Side-chain swaps in a nanobody against a putative bacterial transcriptional regulator

Target, a putative transcriptional regulator from bacteria: MIRYHLKHLIADLELKLGQRVSLKEISEKTGIHLSTLSRIANQKAANTTIGNLEKICLFFDCSIGDLVEILPDQEGISQKQAK

Starting nanobody, numbered sequentially along its chain: QVQLVESGGGLVQAGGSLRLSCAASRRISDFFAMAWFRQAPGKEREFVAKINLIVGSTTYGDSVKGRFTISRDNAEYLVYLQMDSLKPEDTAVYYCAAAEEVPKRLEGGEADYWGQGTQVTVSS

The two are predicted to dock like this:
């Protein structure tokens, strides 16, 4: 399964800057709709475009591996989480 | 409309240093990134340096890496280019550029705003 580290990237940036970093600011700078960013942040985006992932990585100046992690499937517990 | 104004250009001896400034008519925190480019007579415009104004990271062209430093002013209206160990090959008009959003490939010259340029001349 795919996990997005968007919340971790935001938290690390907020710690570095000493100020809030909102999904609205990310949306304005990347052109990604706020609802799409929210779904990625909350692991509710089973798939998203490679273009959106690229834009997020450019915003944070990070690698794709900093944003996306492939996890082993858990013993059926996680397979039927809402879509 | 955003205006970018470069300053600090001039004549300098090889091995010397110079600091360029780019003054923006708007807070630079409103931009995704700002960059410096240069163009020598008869040559293509060359990427020099970029700063991501959100995370503070910097990127440099290979020909200037280790000699030039891009930075920002805490007053939030200025970006600087510190140029050390200058060589005659660094002689060019230096341009400031800015991009409001990520889809712009600033390193490739896809900027929303450009300054008019400042001349840097490095003599032997």
């Amino acid at each position: 399964m795919i996990r997005y580290h968007l919340k971790h990237l935001i938290a690390d940036l907020e710690l570095k800057l000493g100020q809030r970093v909102s999904l609205k600011e990310i949306s304005e700078k990347t052109g990604i709709h706020l609802s799409t960013l929210s779904r990625i942040a909350n692991q509710k985006a089973a798939n998203t475009t490679i273009g959106n992932l690229e834009k997020i990585c450019l915003f944070f100046d990070c690698s794709i591996g900093d944003l996306v992690e492939i996890l082993p499937d858990q013993e059926g517990i996680s397979q039927k989480q809402a879509k | 409309q955003v205006q970018l104004v470069e300053s600090g250009g001039g004549l300098v001896q090889a091995g010397g240093s110079l600091r360029l400034s780019c003054a923006a008519s708007r807070r630079i925190s409103d931009f995704f990134a700002m960059a410096w480019f240069r163009q020598a007579p008869g040559k293509e415009r060359e990427f020099v340096a970029k700063i991501n104004l959100i995370v503070g990271s910097t990127t440099y062209g290979d020909s200037v890496k280790g000699r030039f430093t891009i930075s920002r002013d805490n007053a939030e209206y200025l970006v600087y280019l510190q140029m050390d160990s200058l060589k005659p090959e660094d002689t060019a008009v230096y341009y400031c550029a800015a991009a409001e959003e990520v889809p712009k490939r600033l390193e490739g010259g896809e900027a929303d705003y450009w300054g008019q340029g400042t001349q840097v001349t490095v003599s032997s």

All structures and binding outcomes here are computed predictions, not measurements.

1. Problem: How does F32G/I54D affect the predicted thermodynamic favourability of binding? Solution: It drops sharply. In the starting binder, Phe32 (CDR1) rests on target Leu58 and Ile54 (CDR2) on target Phe59, whereas the mutant cannot be placed reliably. Removing a ring and setting a charge beside a hydrophobic patch could each hurt, but their effects cannot be separated. The starting design remains the current lead.

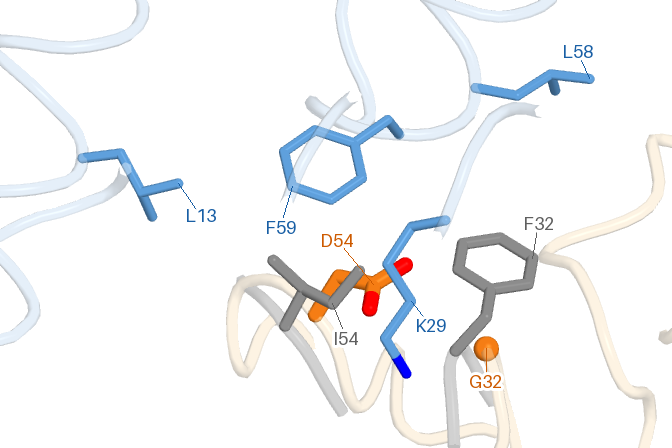
The F32G/I54D swaps near target Leu13, Lys29, Leu58 and Phe59, with old side chains gray, new ones orange and target residues blue. Here and below, any dashes link polar atoms that lie close in one sampled model; the discussion ignores those that don't recur across predictions.

2. Problem: Is I54V/E101L expected to increase affinity for the target? Solution: Yes, an increase is expected. Binder Val54 keeps the Phe59 contact and adds target Lys29, while Leu101 (CDR3) lies against Lys29 as glutamate did, plausibly suiting the lysine's hydrocarbon stem. Binder Ser29 gains a backbone hydrogen bond to Lys29 and Phe32 reaches Phe59, though Val102 loses target Lys55. Neither swap can be credited alone, and both enter the current lead.

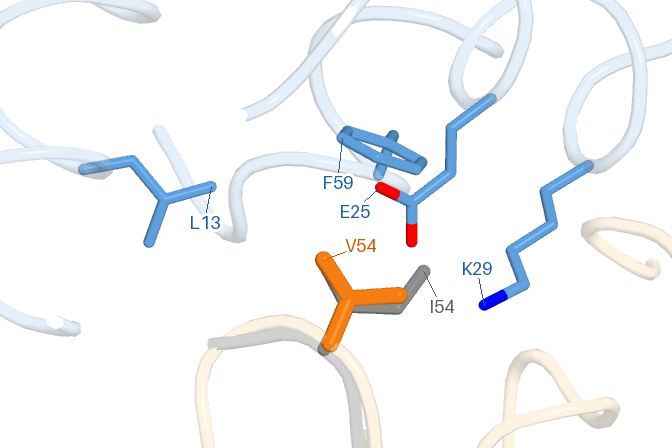
The I54V swap near target Leu13, Glu25, Lys29 and Phe59.

3. Problem: Is F31H worth synthesizing if the goal is tighter binding? Solution: No, it is predicted to bind far worse. Binder Phe31 (CDR1) only grazes target Lys29, yet histidine there leaves no dependable pose. So faint a contact does not explain the loss; the phenylalanine may support the binder's own loop.

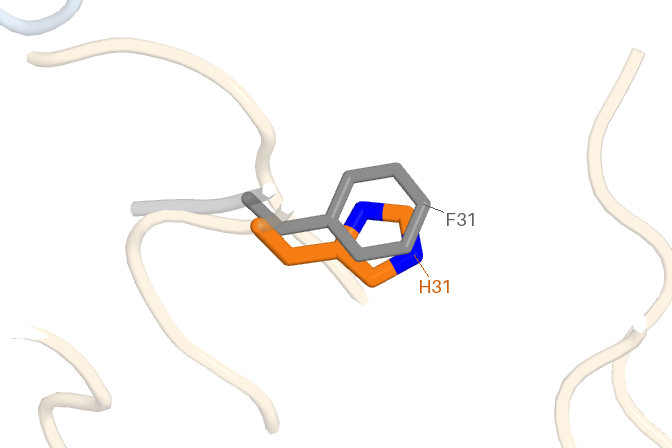
The F31H swap, with no target residue close enough to draw.

4. Problem: Does S57R compromise predicted binding relative to the current lead? Solution: Yes, severely. Binder Ser57 (CDR2) sits against Asp61, in a target loop, and hydrogen-bonds to it. Arginine might seem a natural partner for aspartate, but the mutant has no convincing pose. It may be too long for the site, or repelled by nearby target Lys16.

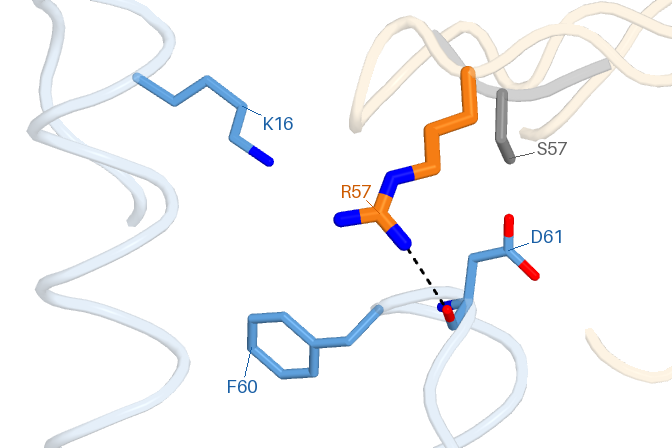
The S57R swap near target Lys16, Phe60 and Asp61.

5. Problem: What does E100K do to the predicted favourability of binding? Solution: It is essentially unaffected. Binder Glu100 (CDR3) just brushes target Lys29, and lysine brushes Glu28 and Lys29. Charge seems to matter little at this edge of the interface, and the current lead keeps glutamate.

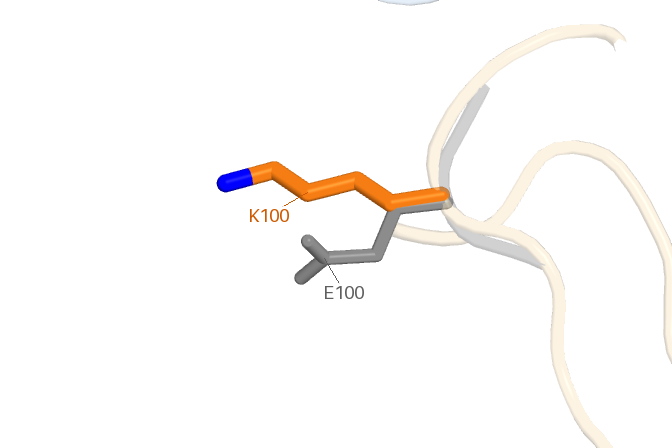
The E100K swap, with no target residue within drawing range.

6. Problem: Should S29Y be expected to raise affinity? Solution: No; a decrease is expected. Binder Ser29 (CDR1) makes a backbone hydrogen bond to target Lys29, which tyrosine reduces to a glancing touch. The bulky ring may keep the loop from approaching closely enough.

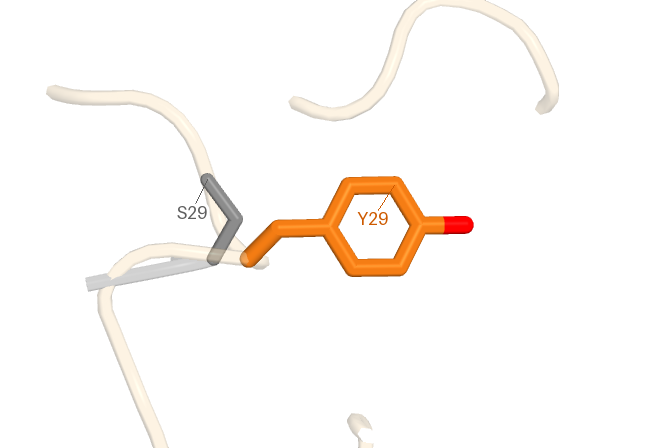
The S29Y swap, with no target residue near enough to show.

7. Problem: Is S29G worth making for tighter binding? Solution: Probably not; predicted binding looks unchanged. Binder Gly29 retains the backbone hydrogen bond to target Lys29. Together with the tyrosine result, this suggests that the position needs a small residue but can spare the hydroxyl. Serine stays in the current lead.

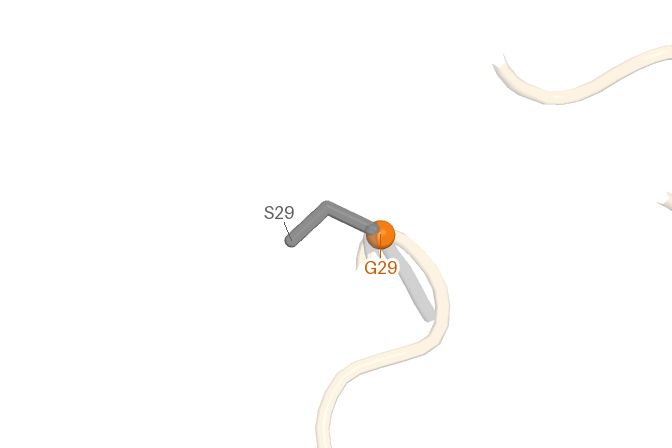
The S29G swap, with no target residue close enough to appear.

8. Problem: Does P103T compromise modelled binding? Solution: No, it is a predicted improvement. Binder Pro103 (CDR3) scarcely meets target Leu58, whereas threonine settles against target Lys55, and binder Val102 regains Lys55 too. Replacing the rigid proline may let the loop fit this helix better. The gain comes despite losing contacts from binder Phe32 to Phe59 and binder Val55 to target Leu13, plus binder Asn52's hydrogen bond to the Phe59 backbone. P103T joins the current lead.

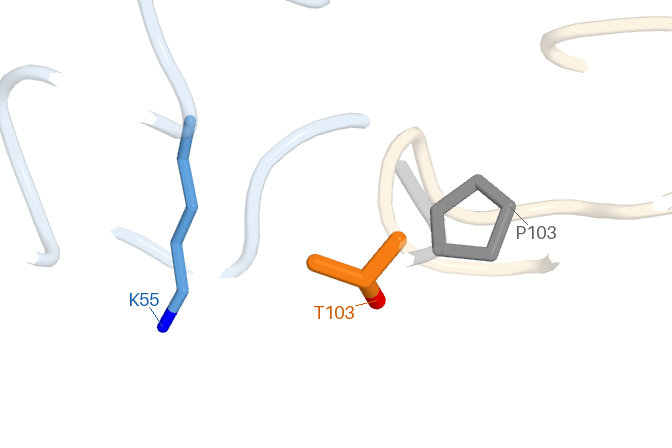
The P103T swap beside target Lys55.

9. Problem: How does the computed favourability of binding respond to F31A? Solution: It goes down. Binder Ala31 skims target Lys29 just as phenylalanine does, and the Phe32 contact with target Phe59 and the Val55 contact with target Leu13 even return. The contacts therefore do not account for the decline, although a role for the ring in shaping CDR1 would fit both this mutant and F31H.

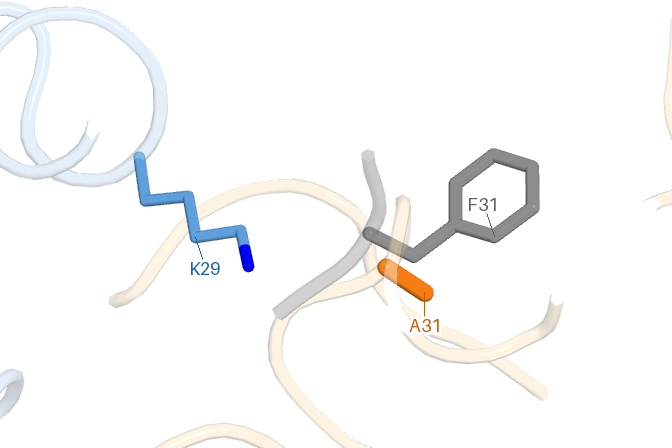
The F31A swap beside target Lys29.

10. Problem: Is E100W/V102M expected to increase affinity? Solution: No; a large decrease is expected. Binder Glu100 is peripheral, but Val102 (CDR3) shares a backbone-to-backbone hydrogen bond with target Lys29 and nestles among Thr30, Lys55, Leu58 and Phe59. The mutant finds no reliable placement. Methionine may overfill that site, though the tryptophan could also be responsible.

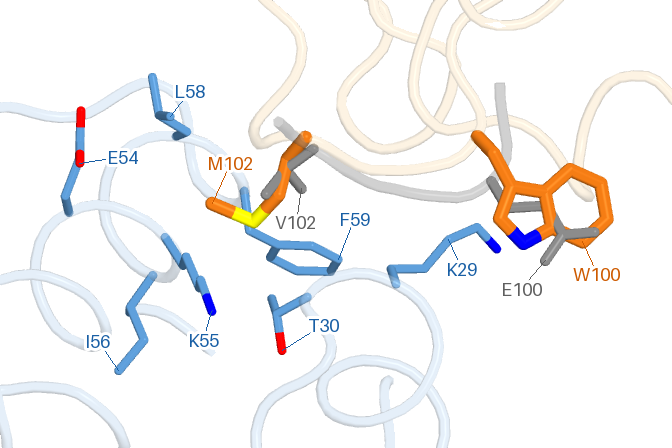
The E100W/V102M swaps near target residues including Lys29, Thr30, Lys55, Leu58 and Phe59.

11. Problem: Would F31S/V54E be worth synthesizing as a tighter binder? Solution: No, its predicted binding is much worse. Binder Phe31 lightly touches target Lys29 and Val54 leans on target Phe59; after the swaps, the pose is uncertain. Losing the ring at 31 is already unfavourable in other mutants, and a carboxylate probably suits Phe59 poorly, but the blame cannot be divided.

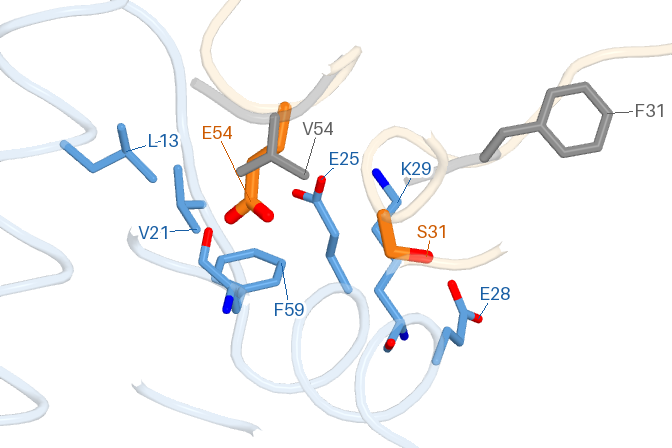
The F31S/V54E mutant laid onto the earlier design's pose, near target residues including Glu25, Glu28, Lys29 and Phe59.

12. Problem: Does N52L weaken predicted binding against the current lead? Solution: No, it improves it. By this stage binder Asn52 (CDR2) has no consistent target contact, while leucine presses against target Asp61. Binder Phe32 also recovers target Phe59, and Val55 recovers target Leu13. Leucine plausibly fills space that an idle polar group used poorly. N52L is carried forward.

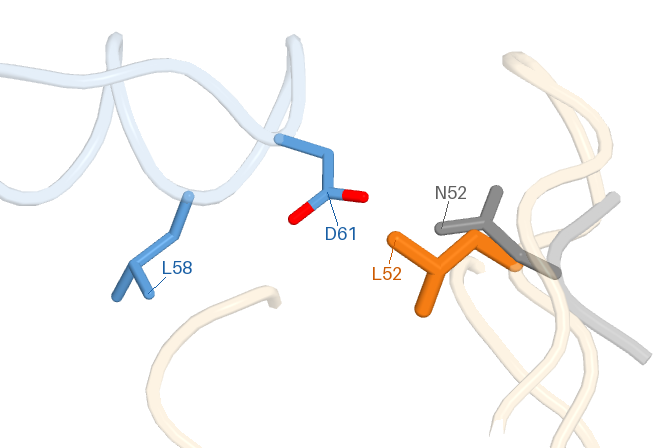
The N52L swap near target Leu58 and Asp61.

13. Problem: How is the predicted favourability of binding affected by L52P/E100D? Solution: It falls steeply. In the current lead, binder Leu52 contacts target Asp61 and Glu100 hardly reaches target Lys29; the mutant yields no trustworthy pose. Proline may distort the CDR2 backbone, and it is the likelier cause because position 100 tolerates lysine, but neither swap is tested alone.

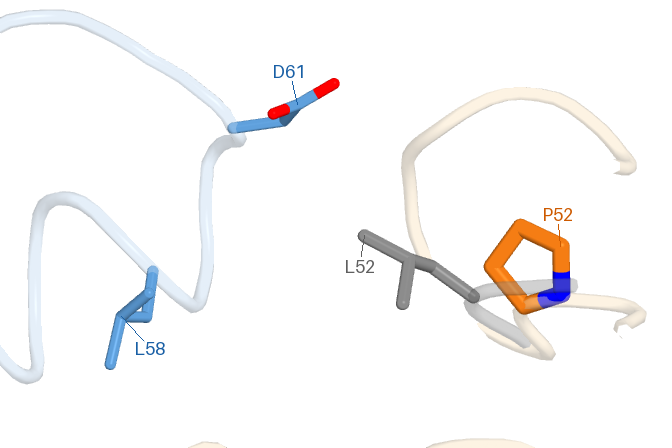
The L52P swap near target Leu58 and Asp61.

14. Problem: Is higher affinity expected from S57E? Solution: No; lower affinity is expected. Binder Ser57's hydrogen bond to target Asp61 disappears. Glutamate still lies against Asp61, but brings a like charge close to it and gains no salt bridge in compensation, which probably explains the decline.

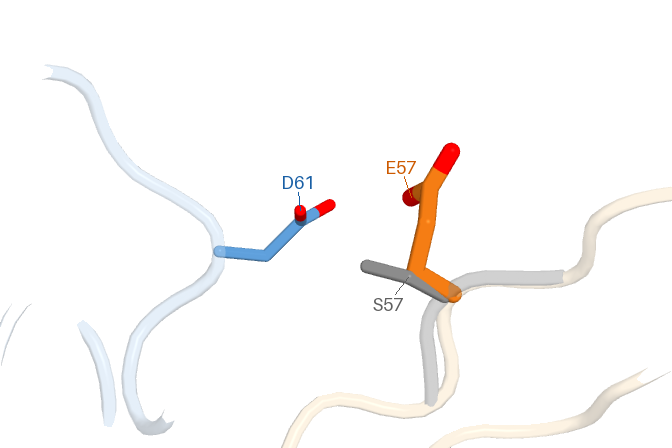
The S57E swap beside target Asp61.

15. Problem: Does V102P merit synthesis if tighter binding is the aim? Solution: No, it is predicted to bind far more weakly. Binder Pro102 keeps target Thr30 and Leu58 but loses Lys55, Phe59 and the backbone hydrogen bond to Lys29, plausibly because proline has no amide hydrogen to donate. Binder Phe32, Val55 and Thr103 also lose target Phe59, Leu13 and Lys55, respectively. A new contact from binder Leu101 to Thr30 and a salt bridge from binder Lys104 to target Glu54 do not make up the difference.

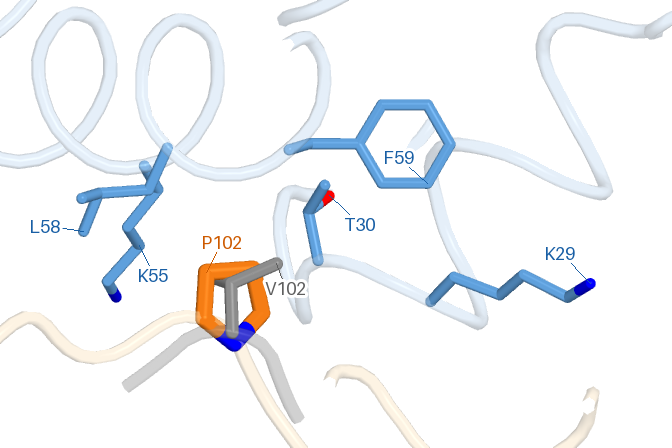
The V102P swap among target Lys29, Thr30, Lys55, Leu58 and Phe59.

16. Problem: Does S57D compromise computed binding relative to the current lead? Solution: No, it roughly matches it. Binder Asp57 gives up serine's hydrogen bond and sits against the like-charged target Asp61, but it also forms a salt bridge with target Lys16. That bridge, which glutamate lacks, may offset the repulsion. The current lead keeps serine.

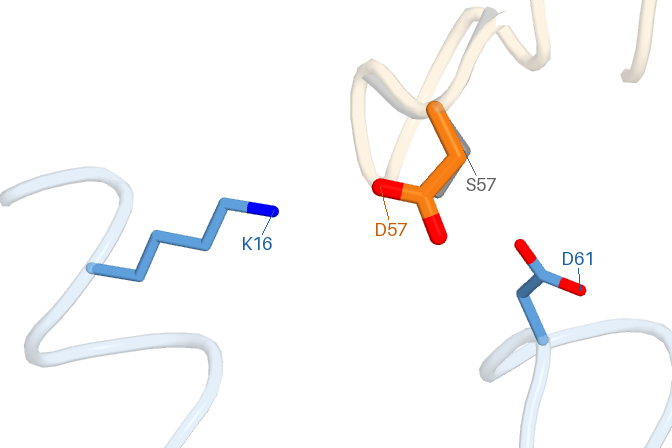
The S57D swap near target Lys16 and Asp61.

The best design overall carries N52L/I54V/E101L/P103T and is predicted to bind far better than the start, with moderate confidence in its modelled interface: QVQLVESGGGLVQAGGSLRLSCAASRRISDFFAMAWFRQAPGKEREFVAKILLVVGSTTYGDSVKGRFTISRDNAEYLVYLQMDSLKPEDTAVYYCAAAELVTKRLEGGEADYWGQGTQVTVSS

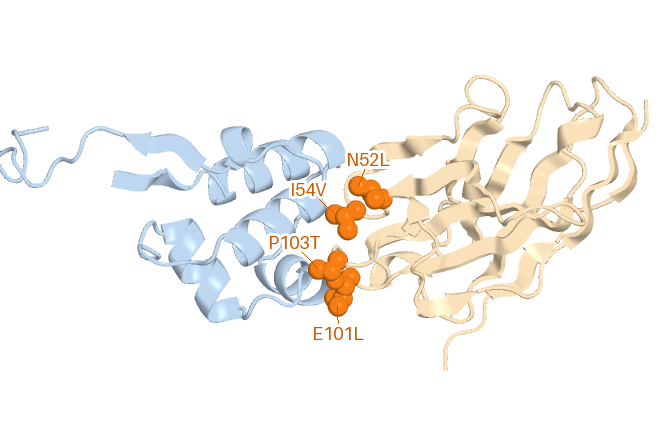
The whole final complex, with the target pale blue, the binder pale orange and the side chains that differ from the start as orange spheres.

Against this target, the predictions favour compact hydrophobic contacts on the helical surface around Lys29, Leu58 and Phe59, supported by backbone hydrogen bonds. Binder Val102 is central, bonding to the Lys29 backbone and touching Thr30, Lys55, Leu58 and Phe59. Beside it, threonine at 103 reaches Lys55 and is preferred to proline. Binder Phe32, Val54 and Leu101 add nonpolar cover, although none is tested by a single swap.

In CDR2, leucine is favoured over asparagine at 52, and Val55, never varied, contacts target Leu13 and Phe60 while making a backbone hydrogen bond to Lys16. Position 57 suits a short side chain with a polar partner: serine with target Asp61, or aspartate with Lys16. In CDR1, the predictions favour a small residue at 29 and phenylalanine at 31, despite its slight contact. Position 100 accepts either glutamate or lysine.

The predictions argue against proline at 102, tyrosine at 29, histidine or alanine at 31, and long charged side chains at 57. Acidic residues at 54, proline at 52 and methionine at 102 are also suspect, though each appears only alongside another swap.